# Mutating a minibinder against an IS110 family transposase

The target is a bacterial IS110 family transposase: MTTNLLKSVILGVDSHPDIHVGAVINQTGKLLGTHIIQTNQSGYLELLDWALSFGILERAGIEGTGTFGAALTRYLIKNGIYVVEVNRPDRSKPRLEGKSDPLDAENAVRRM

The starting minibinder is: SIEELYERLKKRVENMNDIIEELLERMFENYDDRRLASYYFQLKRLVRRYSNDESLMEAVEEFYRKLREEREARQ

Every structure and binding effect described here is computed, not measured.

## Round 1: F41W+Q42E

Problem: In binder helix 3, F41 rests on target N79 and G80. Binder Q42 contacts target L52, L57 and I81 and hydrogen-bonds to the L57 backbone. What does F41W+Q42E do?

Solution: Computed binding goes down sharply, and the starting design remains the incumbent. No reliable pose emerges. Glutamate may bury a charge while removing a hydrogen-bond donor, but the mutations are not tested separately.

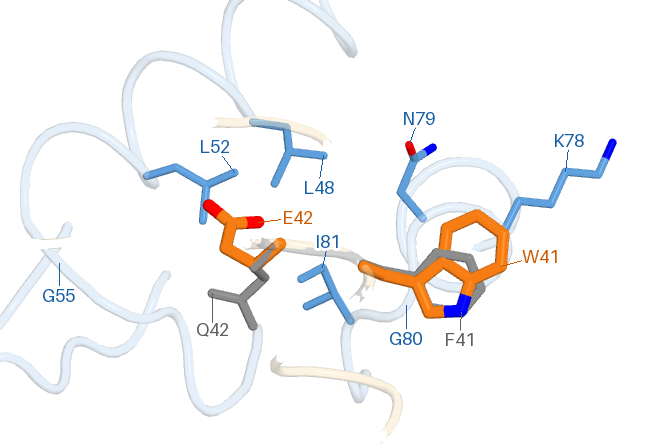
F41W+Q42E laid onto the earlier pose near target L52, N79, G80 and I81, with old side chains gray, new ones orange and target residues blue. Throughout, dashed lines are the polar contacts of just the one model drawn; some don't hold up in repeat predictions, and the text doesn't count them.

## Round 2: I19E+E22L

Problem: In binder helix 2, I19 touches target G55, while E22 lies against target N4, K7 and I56 and hydrogen-bonds to the N4 backbone. How does I19E+E22L fare?

Solution: It is a poorer predicted binder. It docks differently, with E19 grazing target T2 and T3, and L22 meeting target L6. Swapping the nonpolar and charged positions probably spoils the original fit.

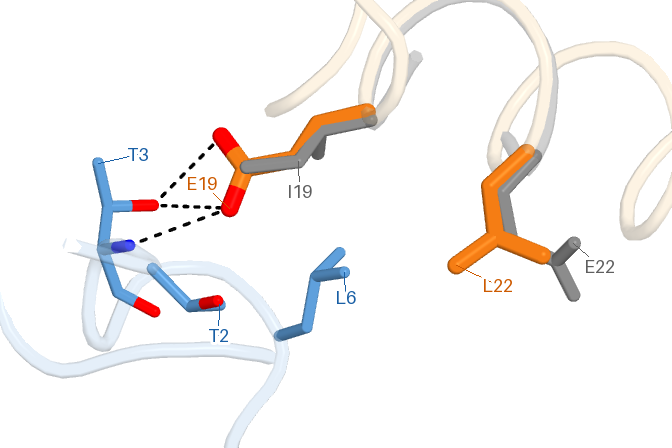
I19E+E22L near target T2, T3 and L6, with the old binder laid onto the new pose.

## Round 3: Y39N

Problem: Binder Y39, in helix 3, leans on target I56 and hydrogen-bonds to target E58. What follows from Y39N?

Solution: The mutation is predicted to weaken binding greatly, and the binder cannot be placed with confidence. Asparagine is probably too short to make either of tyrosine's contacts.

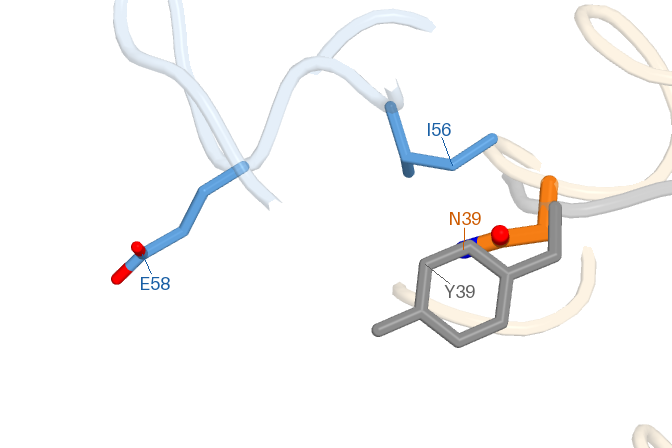
Y39N beside target I56 and E58.

## Round 4: Y50R

Problem: Binder Y50, in helix 3, has no consistent contact with the target. Does Y50R matter?

Solution: Computed binding goes up, and this variant becomes the incumbent. R50 has no lasting partner either, although binder E29 now touches target M1. The contacts do not readily explain the gain.

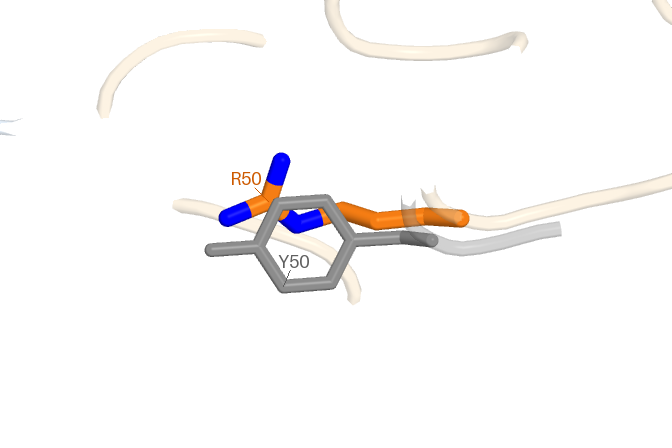
Y50R, with no target residue close enough to draw.

## Round 5: I19Q

Problem: Binder I19 sits against G55 in a target loop. What happens with I19Q?

Solution: The variant is expected to be a much weaker binder. Q19 only brushes target L52, S53 and G55. Binder R34 reaches target Y82, but binder R45 loses its hydrogen bond to target Y75. The surface at the glycine seems to suit a compact nonpolar side chain.

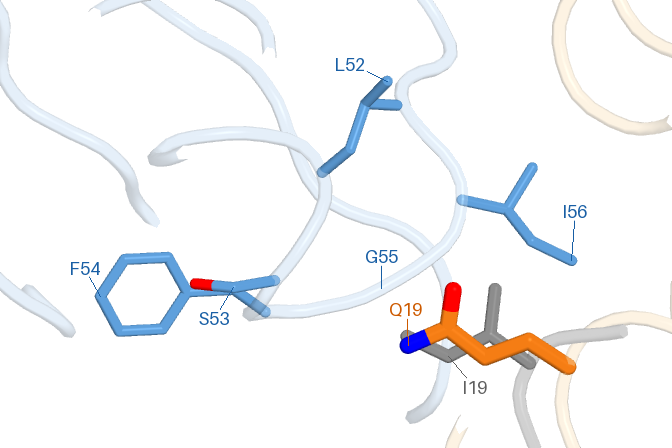
I19Q near target L52, S53 and G55.

## Round 6: E22G

Problem: Binder E22 spans target N4, K7 and I56. What is the effect of removing its side chain with E22G?

Solution: Computed binding goes down steeply. G22 hardly reaches target N4 and I56. Some contacts form elsewhere, but others vanish, including the salt bridge from binder R35 to target E58. Glycine gives up the side-chain hydrogen bond and may also loosen helix 2.

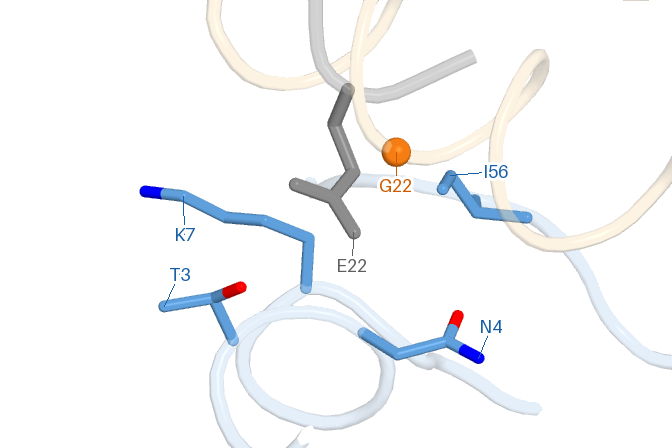
E22G beside target N4, K7 and I56.

## Round 7: E29P

Problem: Binder E29, at the end of helix 2, touches target M1. What does E29P change?

Solution: It is predicted to weaken binding. P29 keeps no regular target contact, and proline, which lacks a backbone amide hydrogen, may distort the helix's last turn.

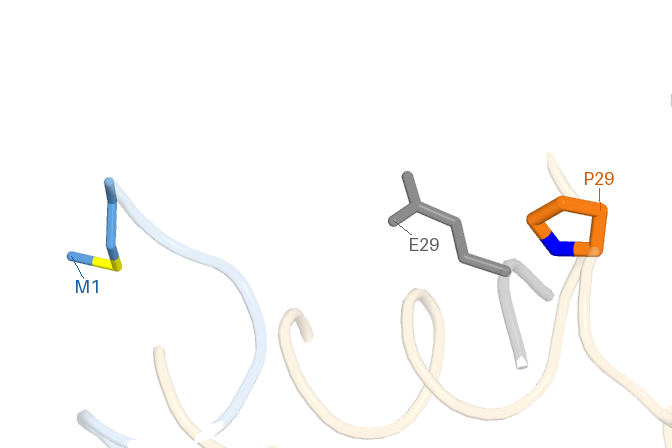
E29P near target M1.

## Round 8: Y39F+F41L

Problem: Binder Y39 contacts target I56 and E58, hydrogen-bonding to the latter, and binder F41 covers target N79 and G80. How does Y39F+F41L compare?

Solution: This is a far poorer predicted binder. F39 retains only target I56, while L41 skims target N79 and G80. Losing the tyrosine hydroxyl is a plausible cause, though the smaller leucine could contribute.

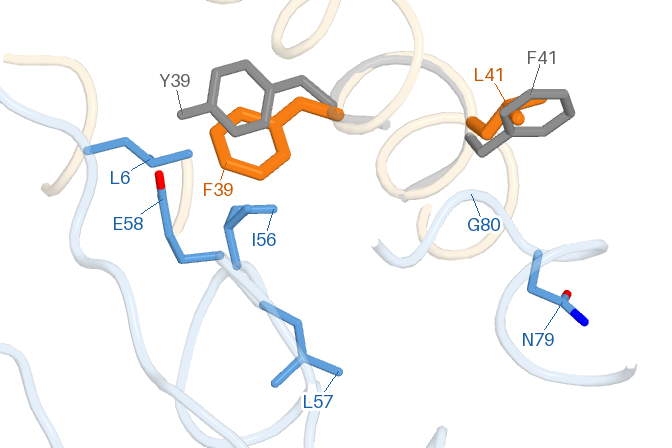
Y39F+F41L with target I56, E58, N79 and G80.

## Round 9: R26L

Problem: Binder R26, in helix 2, touches target T3 and I56, hydrogen-bonds to target S8 and the N4 backbone, and forms a salt bridge with target E58. What comes of R26L?

Solution: Computed binding goes down a long way, with no dependable pose. Leucine can supply neither the charge nor the hydrogen bonds, which likely explains the loss.

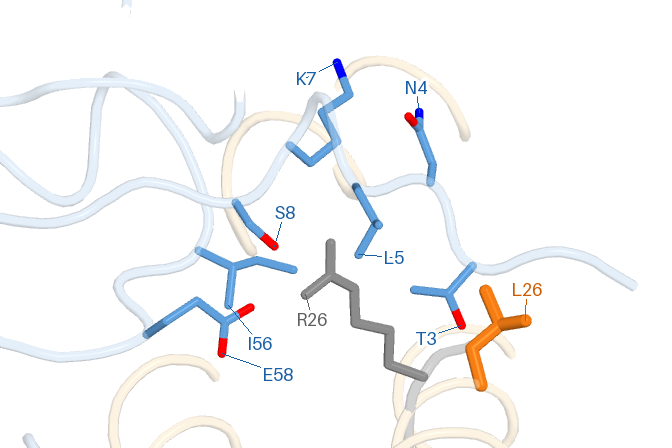
R26L laid onto the earlier pose, near target T3, N4, S8, I56 and E58.

## Round 10: L23F+R26W

Problem: In binder helix 2, L23 and R26 both meet target I56, and R26 also bonds to target N4, S8 and E58. What does L23F+R26W do?

Solution: A much weaker binder is expected. F23 still meets target I56, but W26 finds no stable partner, and binder E22 and E29 lose target N4 and M1, respectively. The missing arginine is the likelier cause, given round 9, though L23F is not tested alone.

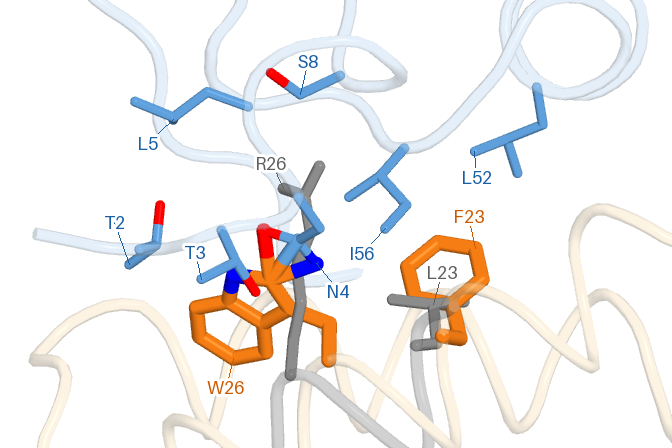
L23F+R26W near target N4, S8 and I56.

## Round 11: E22Q+E25D

Problem: Binder E22 hydrogen-bonds to target N4 and touches target K7 and I56, while E25, a helical turn away, grazes target M1. How does E22Q+E25D fare?

Solution: The pair is predicted to weaken binding substantially. Q22 stays against target N4 and K7 but loses the hydrogen bond and target I56, and D25 holds no contact. Position 22 may need its negative charge near the lysine, or aspartate may destabilize the helix.

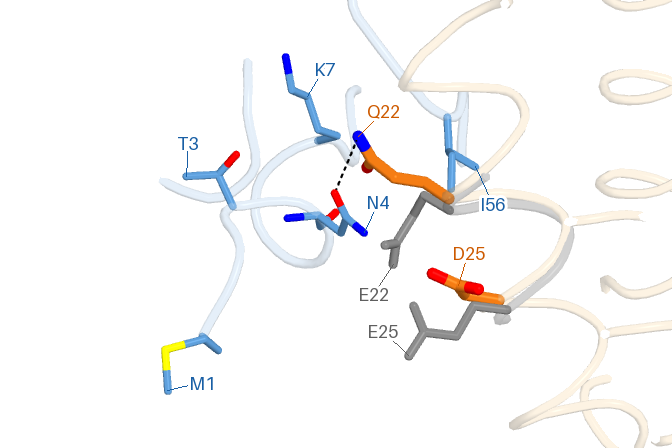
E22Q+E25D with target M1, N4, K7 and I56.

## Round 12: I19V+Y39H

Problem: Binder I19 rests on target G55, and binder Y39 bridges target I56 and E58. What follows from I19V+Y39H?

Solution: Computed binding goes down. V19 contacts target G55 and I56, but H39 scarcely reaches target I56 and E58, and binder E22 loses target N4. Since valine preserves the packing, the shorter ring at 39 is the more plausible cause.

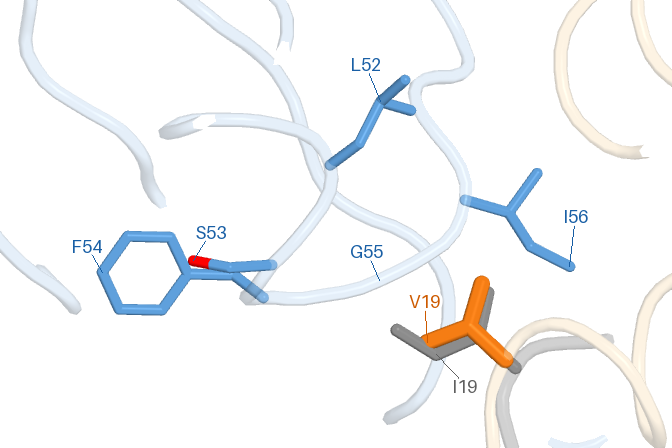
I19V near target G55 and I56.

## Round 13: F41W+R45F

Problem: Binder F41 covers target N79 and G80. A turn along helix 3, R45 lies on target L48 and L52, forms a salt bridge with target D49, and hydrogen-bonds to target Y75 and N79. What does F41W+R45F do?

Solution: The result is a better predicted binder and becomes the incumbent, retaining Y50R. W41 keeps the same partners, while F45 settles against target L45, L48, D49 and L52. Binder L46 gains target L52, binder R49 gains target L45, and binder R50 forms a salt bridge with target D49.

An aromatic ring probably suits this leucine-rich patch, with R50 taking over the charge pairing, although neither mutation is isolated. That W41 is tolerated here points toward Q42E as the trouble in round 1.

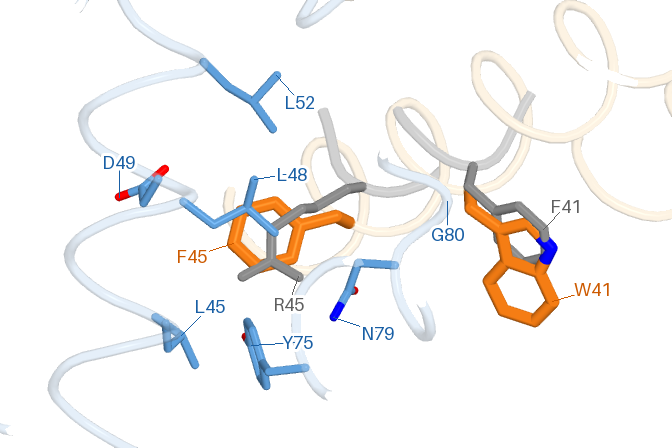
F41W+R45F with target L45, L48, D49, L52, N79 and G80.

## Round 14: Y31H

Problem: Binder Y31 lies in the loop between helices 2 and 3, without a regular target partner. Does Y31H matter?

Solution: Computed binding is about the same, so the incumbent stays. Binder E29 gains a hydrogen bond to target T2, but H31 remains unengaged, which may explain the lack of effect.

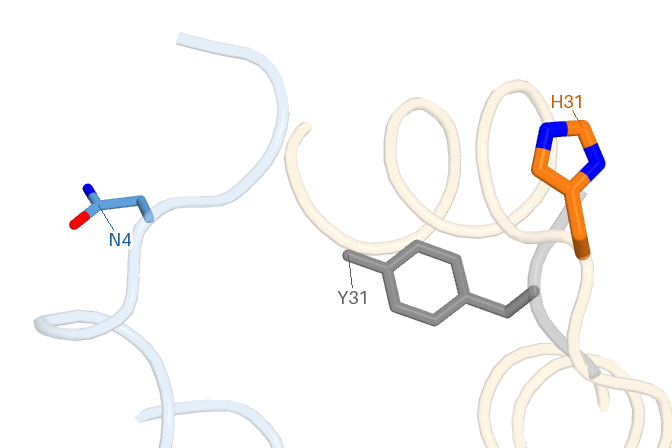
Y31H near target N4.

## Round 15: Y39R

Problem: Binder Y39 touches target I56 and hydrogen-bonds to the negatively charged target E58. What happens with Y39R?

Solution: It gives a far poorer predicted binder. R39 keeps target I56 but forms no salt bridge with E58. The pose shifts, adding helix 3 contacts while binder I19 and E22 lose their packing. Tyrosine's rigid geometry seems to count for more than an opposite charge.

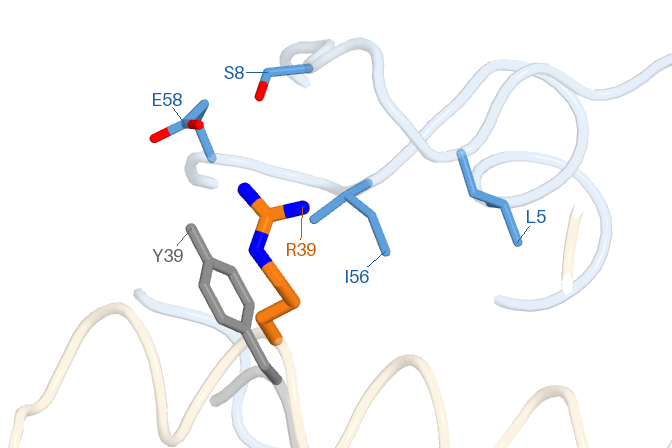
Y39R near target L5, S8, I56 and E58.

## Round 16: Y31P

Problem: Binder Y31 makes no lasting target contact from its loop. What is the effect of Y31P?

Solution: Computed binding goes down sharply. P31 is also unengaged, yet the binder docks differently. Proline's restricted backbone may reshape the loop connecting the two contact helices.

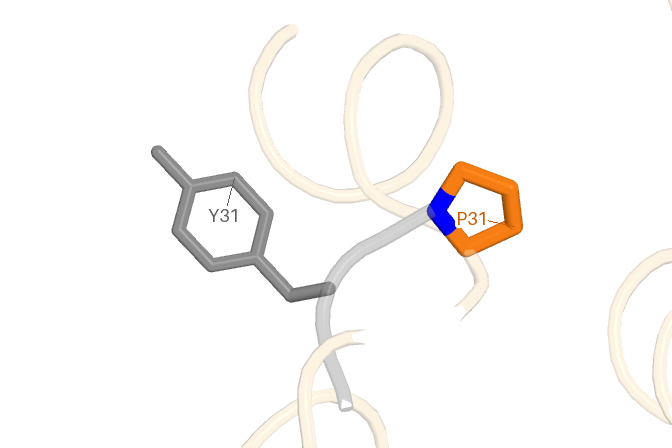
Y31P, with the old binder laid onto the new pose and no target residue close enough to draw.

## Round 17: W41L

Problem: Binder W41 lies over target N79 and G80. How does W41L compare?

Solution: Predicted binding is essentially unchanged, and the incumbent keeps W41. L41 covers the same residues, so a large ring appears unnecessary in this design. That suggests R45F drives the gain in round 13.

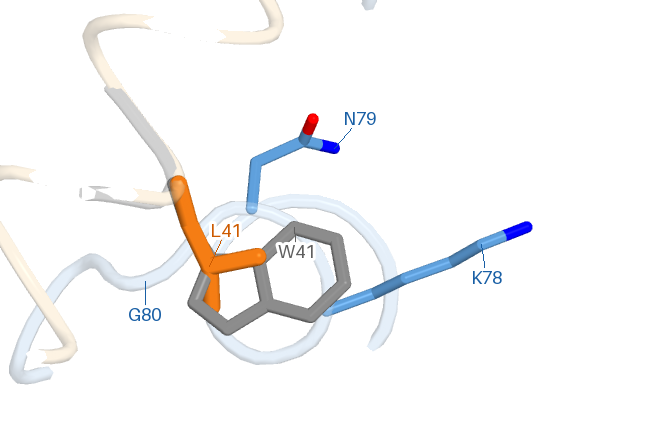
W41L beside target K78, N79 and G80.

## Round 18: Y31L

Problem: The ring of binder Y31 has no consistent target partner. What does the aliphatic replacement Y31L do?

Solution: Computed binding stays about level, and the incumbent stands. L31 holds no target contact, though binder D18 gains a salt bridge with target K7. Backbone freedom apparently matters more here than side-chain identity.

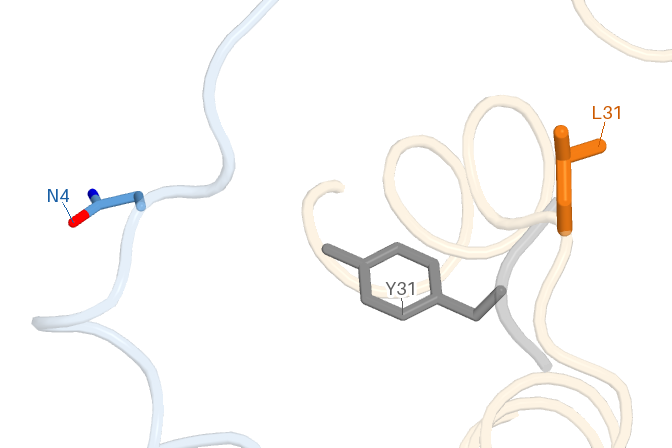
Y31L near target N4.

## The final design

The best design carries F41W+R45F+Y50R and is expected to be a far stronger binder than the start, with a confidently modelled interface.

Its sequence is: SIEELYERLKKRVENMNDIIEELLERMFENYDDRRLASYYWQLKFLVRRRSNDESLMEAVEEFYRKLREEREARQ

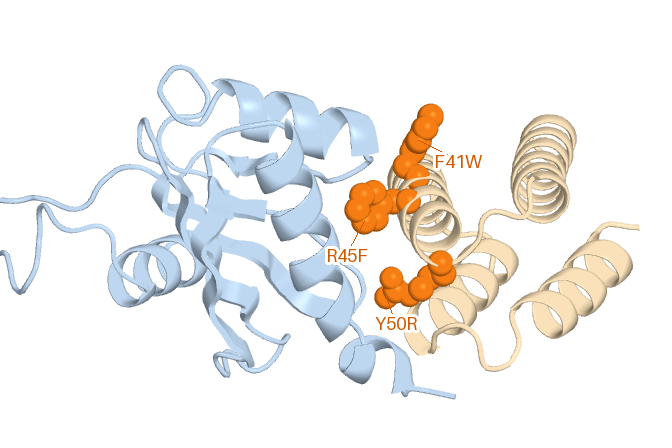
The final complex, with the target pale blue, the binder pale orange and the side chains of F41W+R45F+Y50R as orange spheres.

## What this target wants from a binder

The predictions favor a binder that grips the target loop from G55 to E58 with both packing and precise polar contacts. On binder helix 2, that means a compact nonpolar residue at 19, glutamate at 22, a hydrophobic residue at 23, and arginine at 26 to link target N4, S8 and E58.

On binder helix 3, they favor tyrosine at 39 for target I56 and E58, and probably glutamine at 42 for the target L57 backbone. Phenylalanine at 45 suits the target's leucine patch, with arginines at 49 and 50 pairing with target D49. Alongside F45, binder position 41 accepts tryptophan or leucine.

The predictions disfavor polar residues at binder position 19, glycine at 22, replacing R26 or Y39, proline at 29 or 31, and probably a negative charge at 42.